User: I have two sequences, a target and a nanobody meant to bind it.
Target, the ATP-dependent Clp protease adapter protein ClpS from Rhodobacterales: MSETTVPPKVQTAPETKVRPERPHLYKVILLNDDYTPREFVVTVLMGIFRMTEAEALGVMLTAHRRGACVVAVFTREVAEMKAQQGTEAGQRKGYPLAFTTERED
Starting nanobody: QVQLQESGGGLVQAGGSLRLSCAASGSISNALEMGWYRQAPGKEREFVAGILLIGTTNYADSVKGRFTISRDNAKNTVYLQMNSLKPEDTAVYYCAVDPLGGLSDIGGPGGGSTYWGQGTQVTVSS

This is the structural model for those sequences.
Amino acid sequence: MSETTVPPKVQTAPETKVRPERPHLYKVILLNDDYTPREFVVTVLMGIFRMTEAEALGVMLTAHRRGACVVAVFTREVAEMKAQQGTEAGQRKGYPLAFTTERED
Amino acid sequence: QVQLQESGGGLVQAGGSLRLSCAASGSISNALEMGWYRQAPGKEREFVAGILLIGTTNYADSVKGRFTISRDNAKNTVYLQMNSLKPEDTAVYYCAVDPLGGLSDIGGPGGGSTYWGQGTQVTVSS
């Protein structure tokens, strides 16, 4: 799990003000497809994204109804890794399962 | 990091039963798929059975109806109940754990992160 950088502590010397730069957060987005079995989608959401079965089912059904569903939010590197892990899990089974990332603004 | 400990192999007469188990320890949790492969002398390693985190199973045709895979997610343990054993089932059986669900039958792509056990011998005499 990646964490957002907290604000800096104040320096003791007189000075220029220094603020830590907060890392941008990125959504991981499940894209709907009509070929990946429901049970496999739920498994991926539970195993890679640590959802309960109920949460995973909700995300899968939302993606089915809306075309996509935000799964989680992480720092850029973690979001990219998790999206790749989920997409690769589908590729290993020959499914078109896809997760993408998008910066959260 | 991940250690797989198989048990339950041995010598059994044709028609008999054995139950294999494999406990996964270390840093792995919530593996998407756990399963079993086997390798007979002079043959390539082949898929036997797999089970997803939510309990969905998949079997090689040669064992359907005779073998049953199950898993205990709380113990990170996978089991293979082997009934109606035949001499053709003689092989070294390997536990496999794939965090990304890459355990597949013949012809499926392998996973880059599959963890393998040391293997346990199953010998079925006529």
């Amino acid at each position: 799990m990646s964490e957002t950088t907290v604000p800096p502590k104040v320096q003791t010397a007189p000075e220029t003000k220094v603020r830590p730069e907060r890392p941008h957060l990125y959504k991981v987005i499940l894209l709907n497809d009509d070929y990946t079995p429901r049970e496999f989608v739920v498994t991926v959401l539970m195993g890679i994204f640590r959802m309960t079965e109920a949460e995973a089912l909700g995300v899968m059904l939302t993606a089915h109804r809306r075309g996509a569903c935000v799964v989680a939010v992480f720092t850029r590197e973690v979001a990219e890794m998790k999206a790749q892990q989920g997409t690769e899990a589908g590729q290993r089974k020959g499914y078109p399962l896809a997760f993408t990332t998008e910066r959260e603004d | 990091q991940v250690q797989l400990q198989e048990s339950g192999g041995g010598l059994v007469q044709a028609g008999g039963s054995l139950r294999l188990s494999c406990a996964a320890s270390g840093s792995i949790s919530n593996a998407l798929e756990m399963g079993w492969y086997r390798q007979a002398p002079g043959k390539e390693r082949e898929f036997v059975a797999g089970i997803l985190l939510i309990g969905t199973t998949n079997y090689a045709d040669s064992v359907k109806g005779r073998f049953t895979i199950s898993r205990d997610n709380a113990k990170n343990t996978v089991y293979l109940q082997m009934n109606s054993l035949k001499p053709e089932d003689t092989a070294v059986y390997y536990c496999a754990v794939d965090p990304l669900g890459g355990l597949s039958d013949i012809g499926g792509p392998g996973g880059g992160s599959t963890y393998w056990g040391q293997g346990t011998q199953v010998t079925v005499s006529s």
Where do they meet?

Expert: Mostly on helices of ClpS. One part of the site is largely greasy, with Val42, Thr43, Val44, Met46, Gly47 and Ile48, and Glu39 at its edge. Another holds Gln85, Glu88 and Ala89, then the positive pair Arg92 and Lys93. On the nanobody, CDR1 places Leu32 against Thr43 to Ile48, and Glu33 forms a salt bridge with Lys93. In CDR2, Leu53 and Ile54 cover Met46 and its neighbors. In CDR3, Asp98 forms a salt bridge with Arg92, and Leu100 lies on Gln85, Glu88, Ala89 and Arg92. Numbers simply count along each chain, not by an antibody scheme. The structures are computed, and so is every verdict on whether a replacement strengthens, weakens or preserves binding; nothing here is measured.

User: Trial 1 is p.Leu52Val, in CDR2. Leu52 only grazes the target's Phe40 and Thr43. What is the expected affinity change?

Expert: A decrease, so the parent stays as it is. Val52 can't be placed with confidence. Valine is the shorter side chain, so it may fill the space near Phe40 less well.

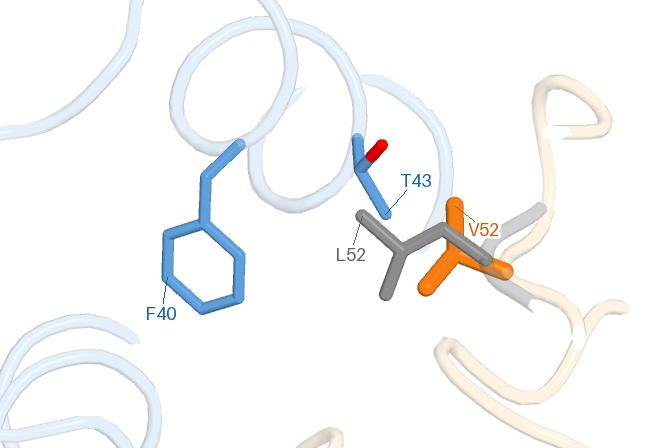
Close-up of p.Leu52Val near the target's Phe40 and Thr43, with the old side chain gray, the new one orange and the target's residues blue. Each close-up shows one of several predicted models, with close polar atoms joined by dashes; the discussion ignores those that don't recur across predictions.

User: Trial 2 is p.Ile54His, also in CDR2. Ile54 rests on the target's Glu39, Val42 and Met46. Suppose someone swapped in histidine. Would that be an upgrade for binding?

Expert: No, a downgrade is predicted, and the parent is kept. The model gives no dependable position for His54. A likely reason is that a polar ring suits Val42 and Met46 less than a greasy side chain does.

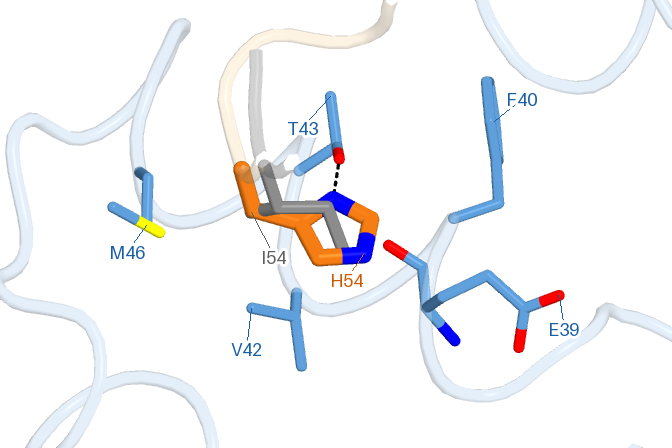
Close-up of p.Ile54His with the target's Glu39, Phe40, Val42, Thr43 and Met46.

User: Trial 3 is p.Asp105Ser, in CDR3. Asp105 has no lasting contact with the target. What's the binding outcome?

Expert: A predicted improvement, and this variant becomes the parent. Ser105 sits at the fringe of the target's Arg92 and Lys93. Losing a negative charge beside two positive residues might be expected to hurt, but Asp105 wasn't using its charge in any steady contact. The light new touches explain the gain only in part.

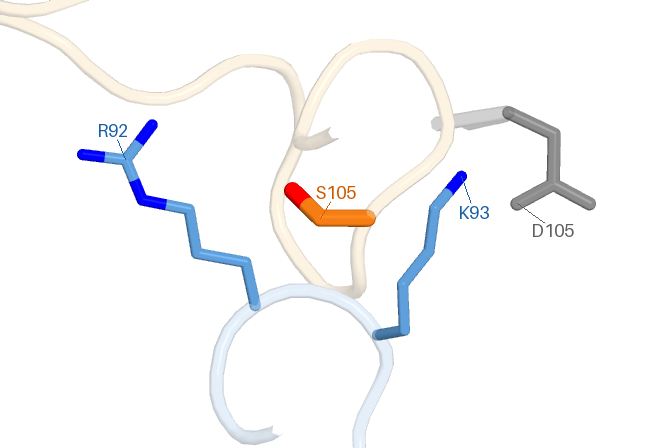
Close-up of p.Asp105Ser beside the target's Arg92 and Lys93, with the old binder laid onto the new pose.

User: Trial 4 is p.Leu32Tyr, in CDR1. Leu32 nestles against the target's Thr43, Val44, Gly47 and Ile48. Does the replacement leave binding intact?

Expert: No, the prediction is a large loss, and the parent is unchanged. Tyr32 has no reliable placement. Tyrosine is bulkier and carries a polar hydroxyl, so it probably fits this small, greasy surface poorly.

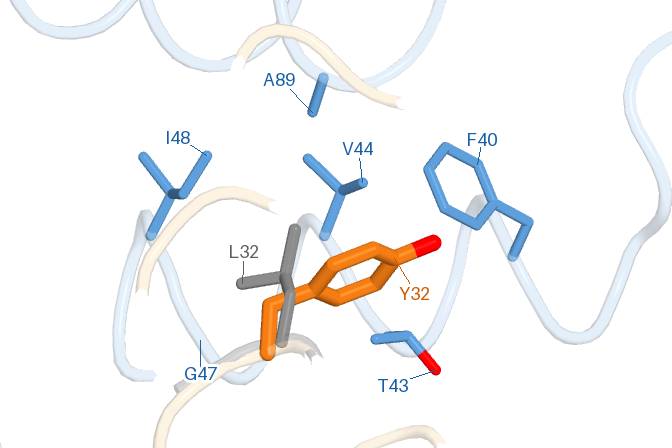
Close-up of p.Leu32Tyr, laid onto the earlier design's pose, with the target's Phe40, Thr43, Val44, Gly47, Ile48 and Ala89.

User: Trial 5 is p.Leu100Phe, in CDR3. In the parent, Leu100 covers the target's Ile48, Gln85, Glu88, Ala89 and Arg92. What is the expected affinity change?

Expert: A decrease, and the parent stays. Phe100 keeps only Gln85 of those five partners. Both side chains are greasy, so the larger, flat ring is the likelier problem.

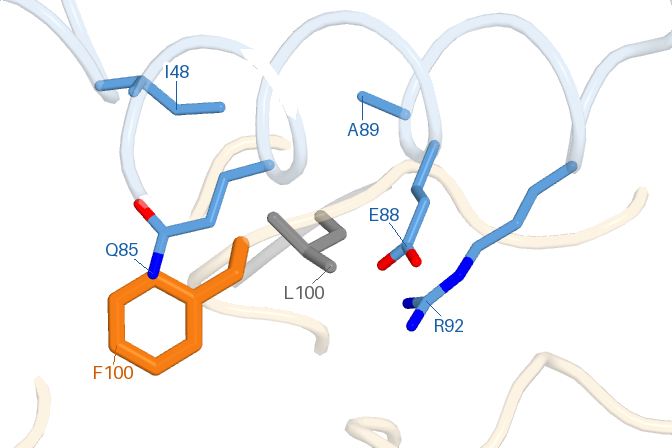
Close-up of p.Leu100Phe with the target's Ile48, Gln85, Glu88, Ala89 and Arg92.

User: Trial 6 is p.Gly110Tyr, in CDR3. Gly110 just brushes the target's Arg92. Would tyrosine be an upgrade for binding?

Expert: Yes, a predicted upgrade, and it is carried forward as the parent. Tyr110 now lies against Arg92. Glycine has no side chain to offer, while an aromatic ring can pair well with a positively charged arginine.

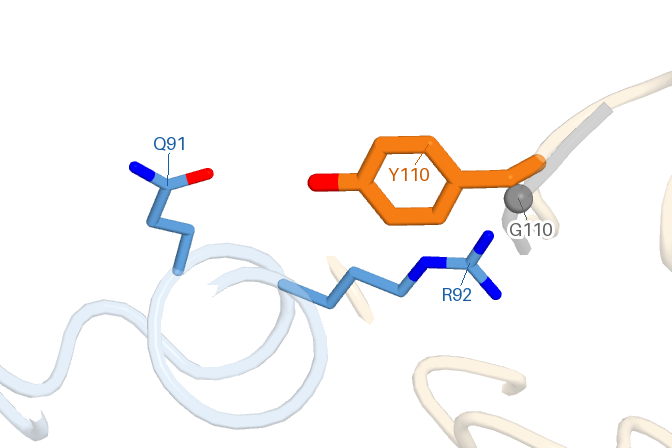
Close-up of p.Gly110Tyr with the target's Gln91 and Arg92.

User: Trial 7 joins two replacements, p.Leu32Phe and p.Asp98Trp. Leu32 still sits on Thr43, Val44, Gly47 and Ile48 of the target, and Asp98 holds its salt bridge with Arg92. What's the binding outcome?

Expert: A large predicted reduction, so the parent stands. Neither new side chain is placed with confidence. Tryptophan can't replace aspartate's negative charge, and phenylalanine is bulkier than leucine, but the pair can't show how much each contributes.

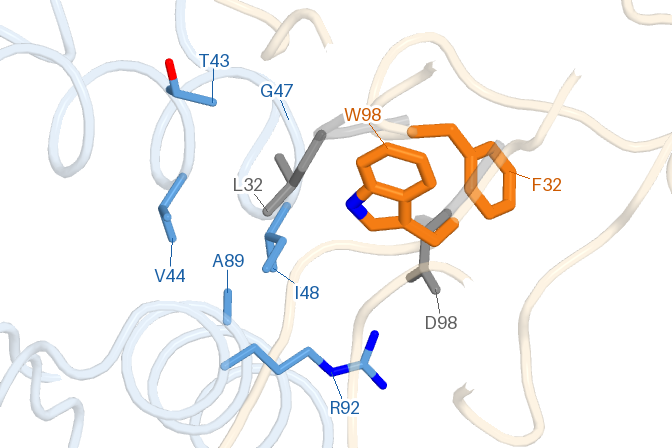
Close-up of p.Leu32Phe and p.Asp98Trp, laid onto the earlier design's pose, with the target's Thr43, Val44, Gly47, Ile48, Ala89 and Arg92.

User: Trial 8 is p.Ser104Ala, in CDR3. Ser104 makes slight contact with the target's Lys93. Does the replacement leave binding intact?

Expert: No, it is predicted to impair binding, and the parent is kept. Ala104 touches Lys93 just as lightly as serine did, so the contacts don't account for the loss.

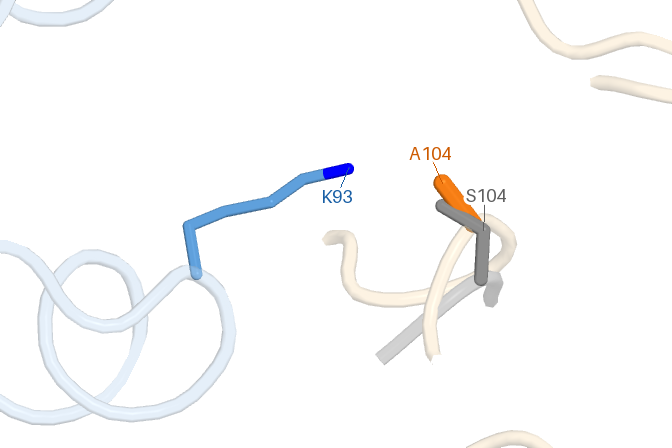
Close-up of p.Ser104Ala beside the target's Lys93.

User: Trial 9 is p.Asp98Tyr, a single replacement at the residue that forms the salt bridge with the target's Arg92. What is the expected affinity change?

Expert: A large decrease, and the parent remains. The model can't settle Tyr98 in place. Tyrosine has no negative charge to offer Arg92, which probably matters here, and this time no second replacement clouds the result.

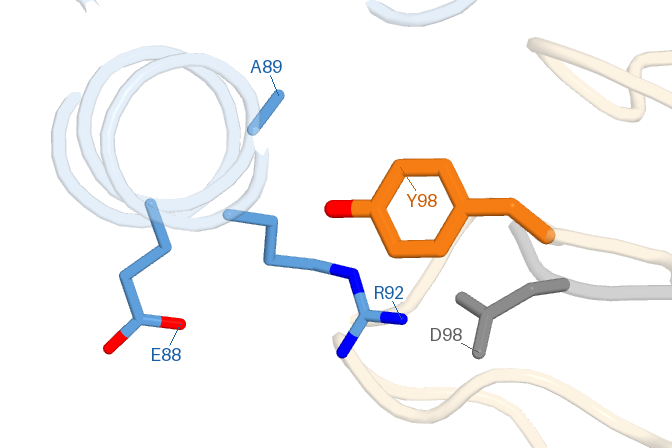
Close-up of p.Asp98Tyr with the target's Glu88, Ala89 and Arg92.

User: Trial 10 is p.Gly111Ser, in CDR3, where Gly111 has no steady contact with the target. Would serine be an upgrade for binding?

Expert: Yes, an upgrade by prediction, and it becomes the parent. Ser111 doesn't hold on to the target either. Instead, the side chain of Ser105 now hydrogen-bonds to the backbone of the target's Arg92. The benefit may therefore be indirect, through the loop, though the contacts can't prove it.

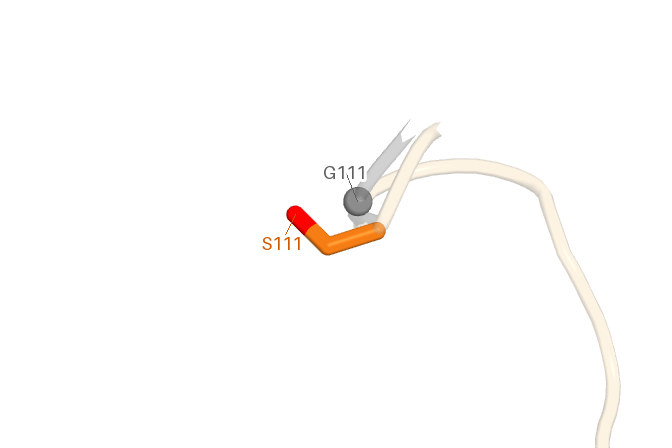
Close-up of p.Gly111Ser, with no target residue close enough to be drawn.

User: Trial 11 is p.Leu103Phe, in CDR3. Leu103 has no steady contact with the target. What's the binding outcome?

Expert: A large reduction is predicted, and the parent stays. The backbone of Phe103 gains a hydrogen bond to the target's Lys93, but Ser105 loses its bond to the backbone of Arg92. Perhaps the bulkier ring disturbs the loop; the one gained bond evidently doesn't make up for it.

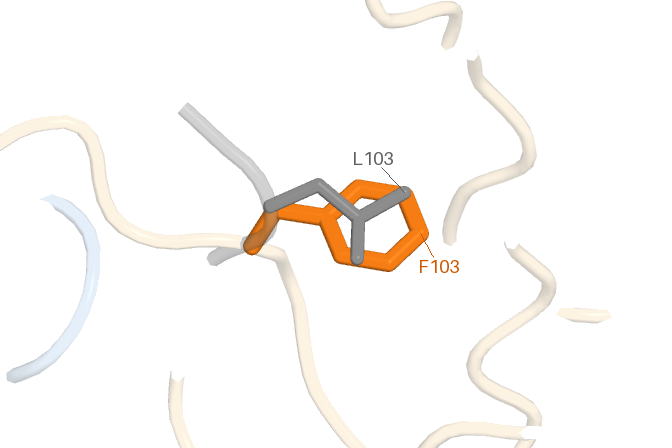
Close-up of p.Leu103Phe, with no target residue close enough to be drawn.

User: Trial 12 pairs p.Thr56Asn, in CDR2, with p.Gly102Leu, in CDR3. Thr56 hydrogen-bonds to the target's Glu39, and Gly102 lightly meets Arg92 and Lys93. Does the pair leave binding intact?

Expert: No, binding is predicted to be badly impaired, and the parent is retained. Neither Asn56 nor Leu102 has a trustworthy position. Leucine adds bulk where glycine had none, but the blame can't be divided between the two.

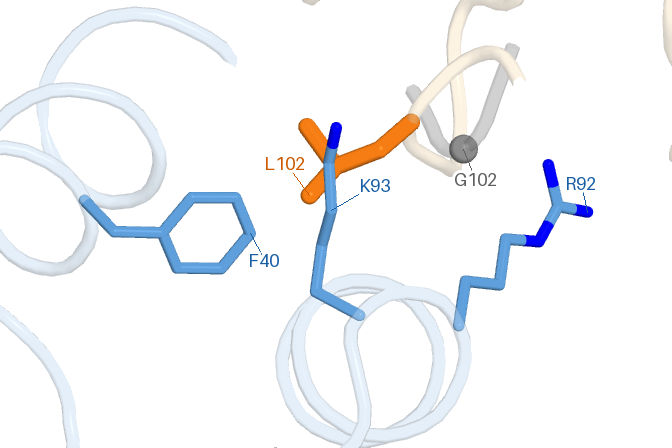
Close-up of p.Gly102Leu, laid onto the earlier design's pose, with the target's Phe40, Arg92 and Lys93.

User: Trial 13 is p.Tyr110Gly, which returns that position to its starting residue. Tyr110 lies against the target's Arg92. What is the expected affinity change?

Expert: A decrease, and the parent keeps its tyrosine. Gly110 has only a faint touch on Arg92. This mirrors trial 6, and supports the inference that the aromatic side chain is useful there.

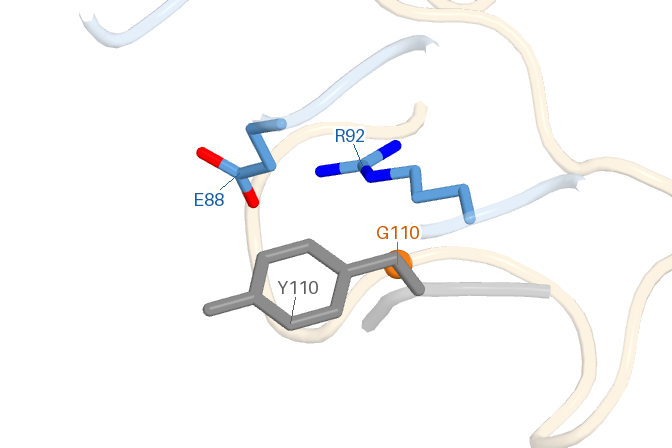
Close-up of p.Tyr110Gly with the target's Glu88 and Arg92.

User: Trial 14 is p.Ile54Ser, in CDR2. In the current parent, Ile54 rests on the target's Val42. Would serine be an upgrade for binding?

Expert: No, a large downgrade is predicted, and the parent is unchanged. Ser54 gains a hydrogen bond to the target's Thr43, but the greasy contact goes and the whole pose shifts. As with histidine, a polar side chain seems a poor stand-in for isoleucine.

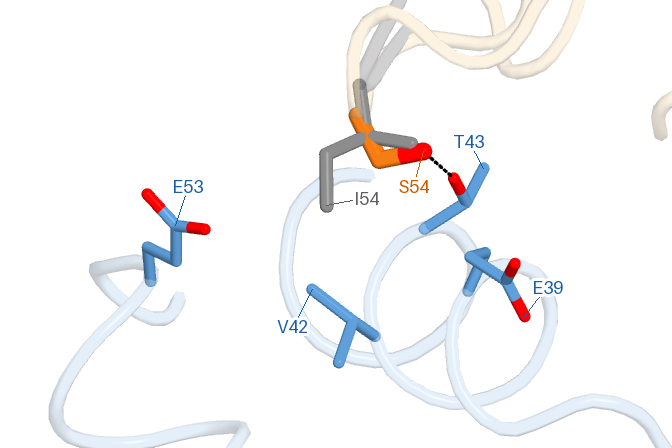
Close-up of p.Ile54Ser with the target's Glu39, Val42, Thr43 and Glu53.

User: Trial 15 is p.Ser113Ala, in CDR3. Ser113 hydrogen-bonds to the target's Arg92. What's the binding outcome?

Expert: A large predicted reduction, so the parent holds. Ala113, with no hydroxyl, merely skims Arg92. The backbone of Gly101 also trades its hydrogen bond to Arg92 for one to Lys93. Ile54 and Leu100 pick up contacts with Glu39 and Ala89, yet these don't appear to compensate.

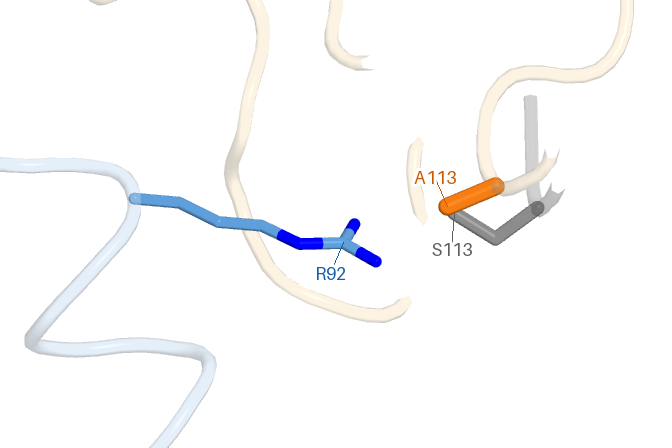
Close-up of p.Ser113Ala beside the target's Arg92.

User: Trial 16 combines p.Ser104Gly and p.Ile106Pro, both in CDR3. Ser104 lightly touches the target's Lys93, and Ile106 has no steady contact. Does the pair leave binding intact?

Expert: Yes, and it is predicted to improve it, so the pair enters the parent. Neither new residue holds the target steadily, but the backbone of Leu103 gains a hydrogen bond to Lys93. Proline is rigid and glycine flexible, so the loop may settle differently; which replacement matters is unknown.

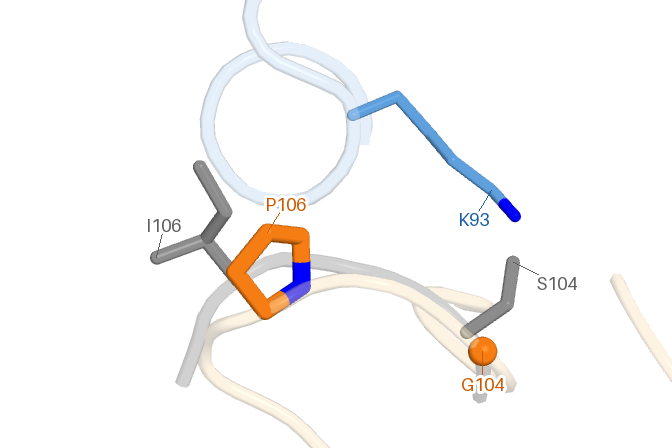
Close-up of p.Ser104Gly and p.Ile106Pro near the target's Lys93.

User: So which design comes out best?

Expert: The parent after trial 16, predicted to be far better than the start. It carries Gly104, Ser105, Pro106, Tyr110 and Ser111, all in CDR3.
Final nanobody: QVQLQESGGGLVQAGGSLRLSCAASGSISNALEMGWYRQAPGKEREFVAGILLIGTTNYADSVKGRFTISRDNAKNTVYLQMNSLKPEDTAVYYCAVDPLGGLGSPGGPYSGSTYWGQGTQVTVSS

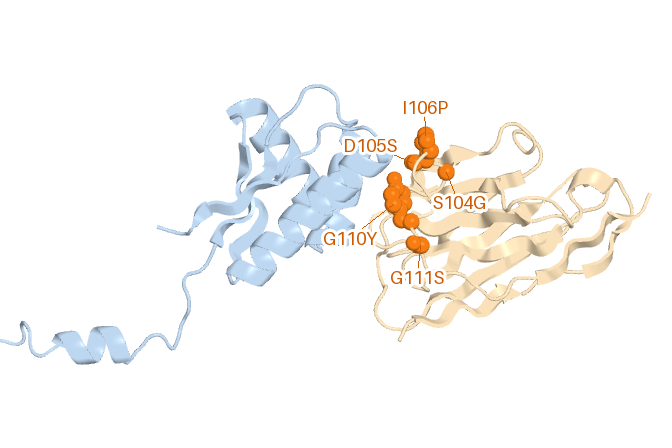
The whole final complex, with the target pale blue, the binder pale orange and the side chains that differ from the start shown as orange spheres.

User: What does this target want from a binder?

Expert: The predictions favor matching each part of the site. Against the greasy stretch from Val42 to Ile48, keep leucine at 32 and isoleucine at 54: tyrosine at 32 and polar residues at 54 all score as losses, even when serine finds a new hydrogen bond. Leucine also does better than valine at 52 and than phenylalanine at 100.

Around Arg92, the binder needs a negative charge at 98, an aromatic ring at 110 and a hydroxyl at 113. Glu33 pairs with Lys93, though no trial tests it.

In the rest of CDR3, small changes can help without touching the target, as serine at 111 does. Serine is favored over aspartate at 105, so more negative charge near Arg92 and Lys93 isn't automatically better. Avoid phenylalanine at 103. At 104, alanine alone is unfavorable, while glycine is favored only together with proline at 106, so their separate effects stay open. So do those of asparagine at 56 and leucine at 102, which fail as a pair.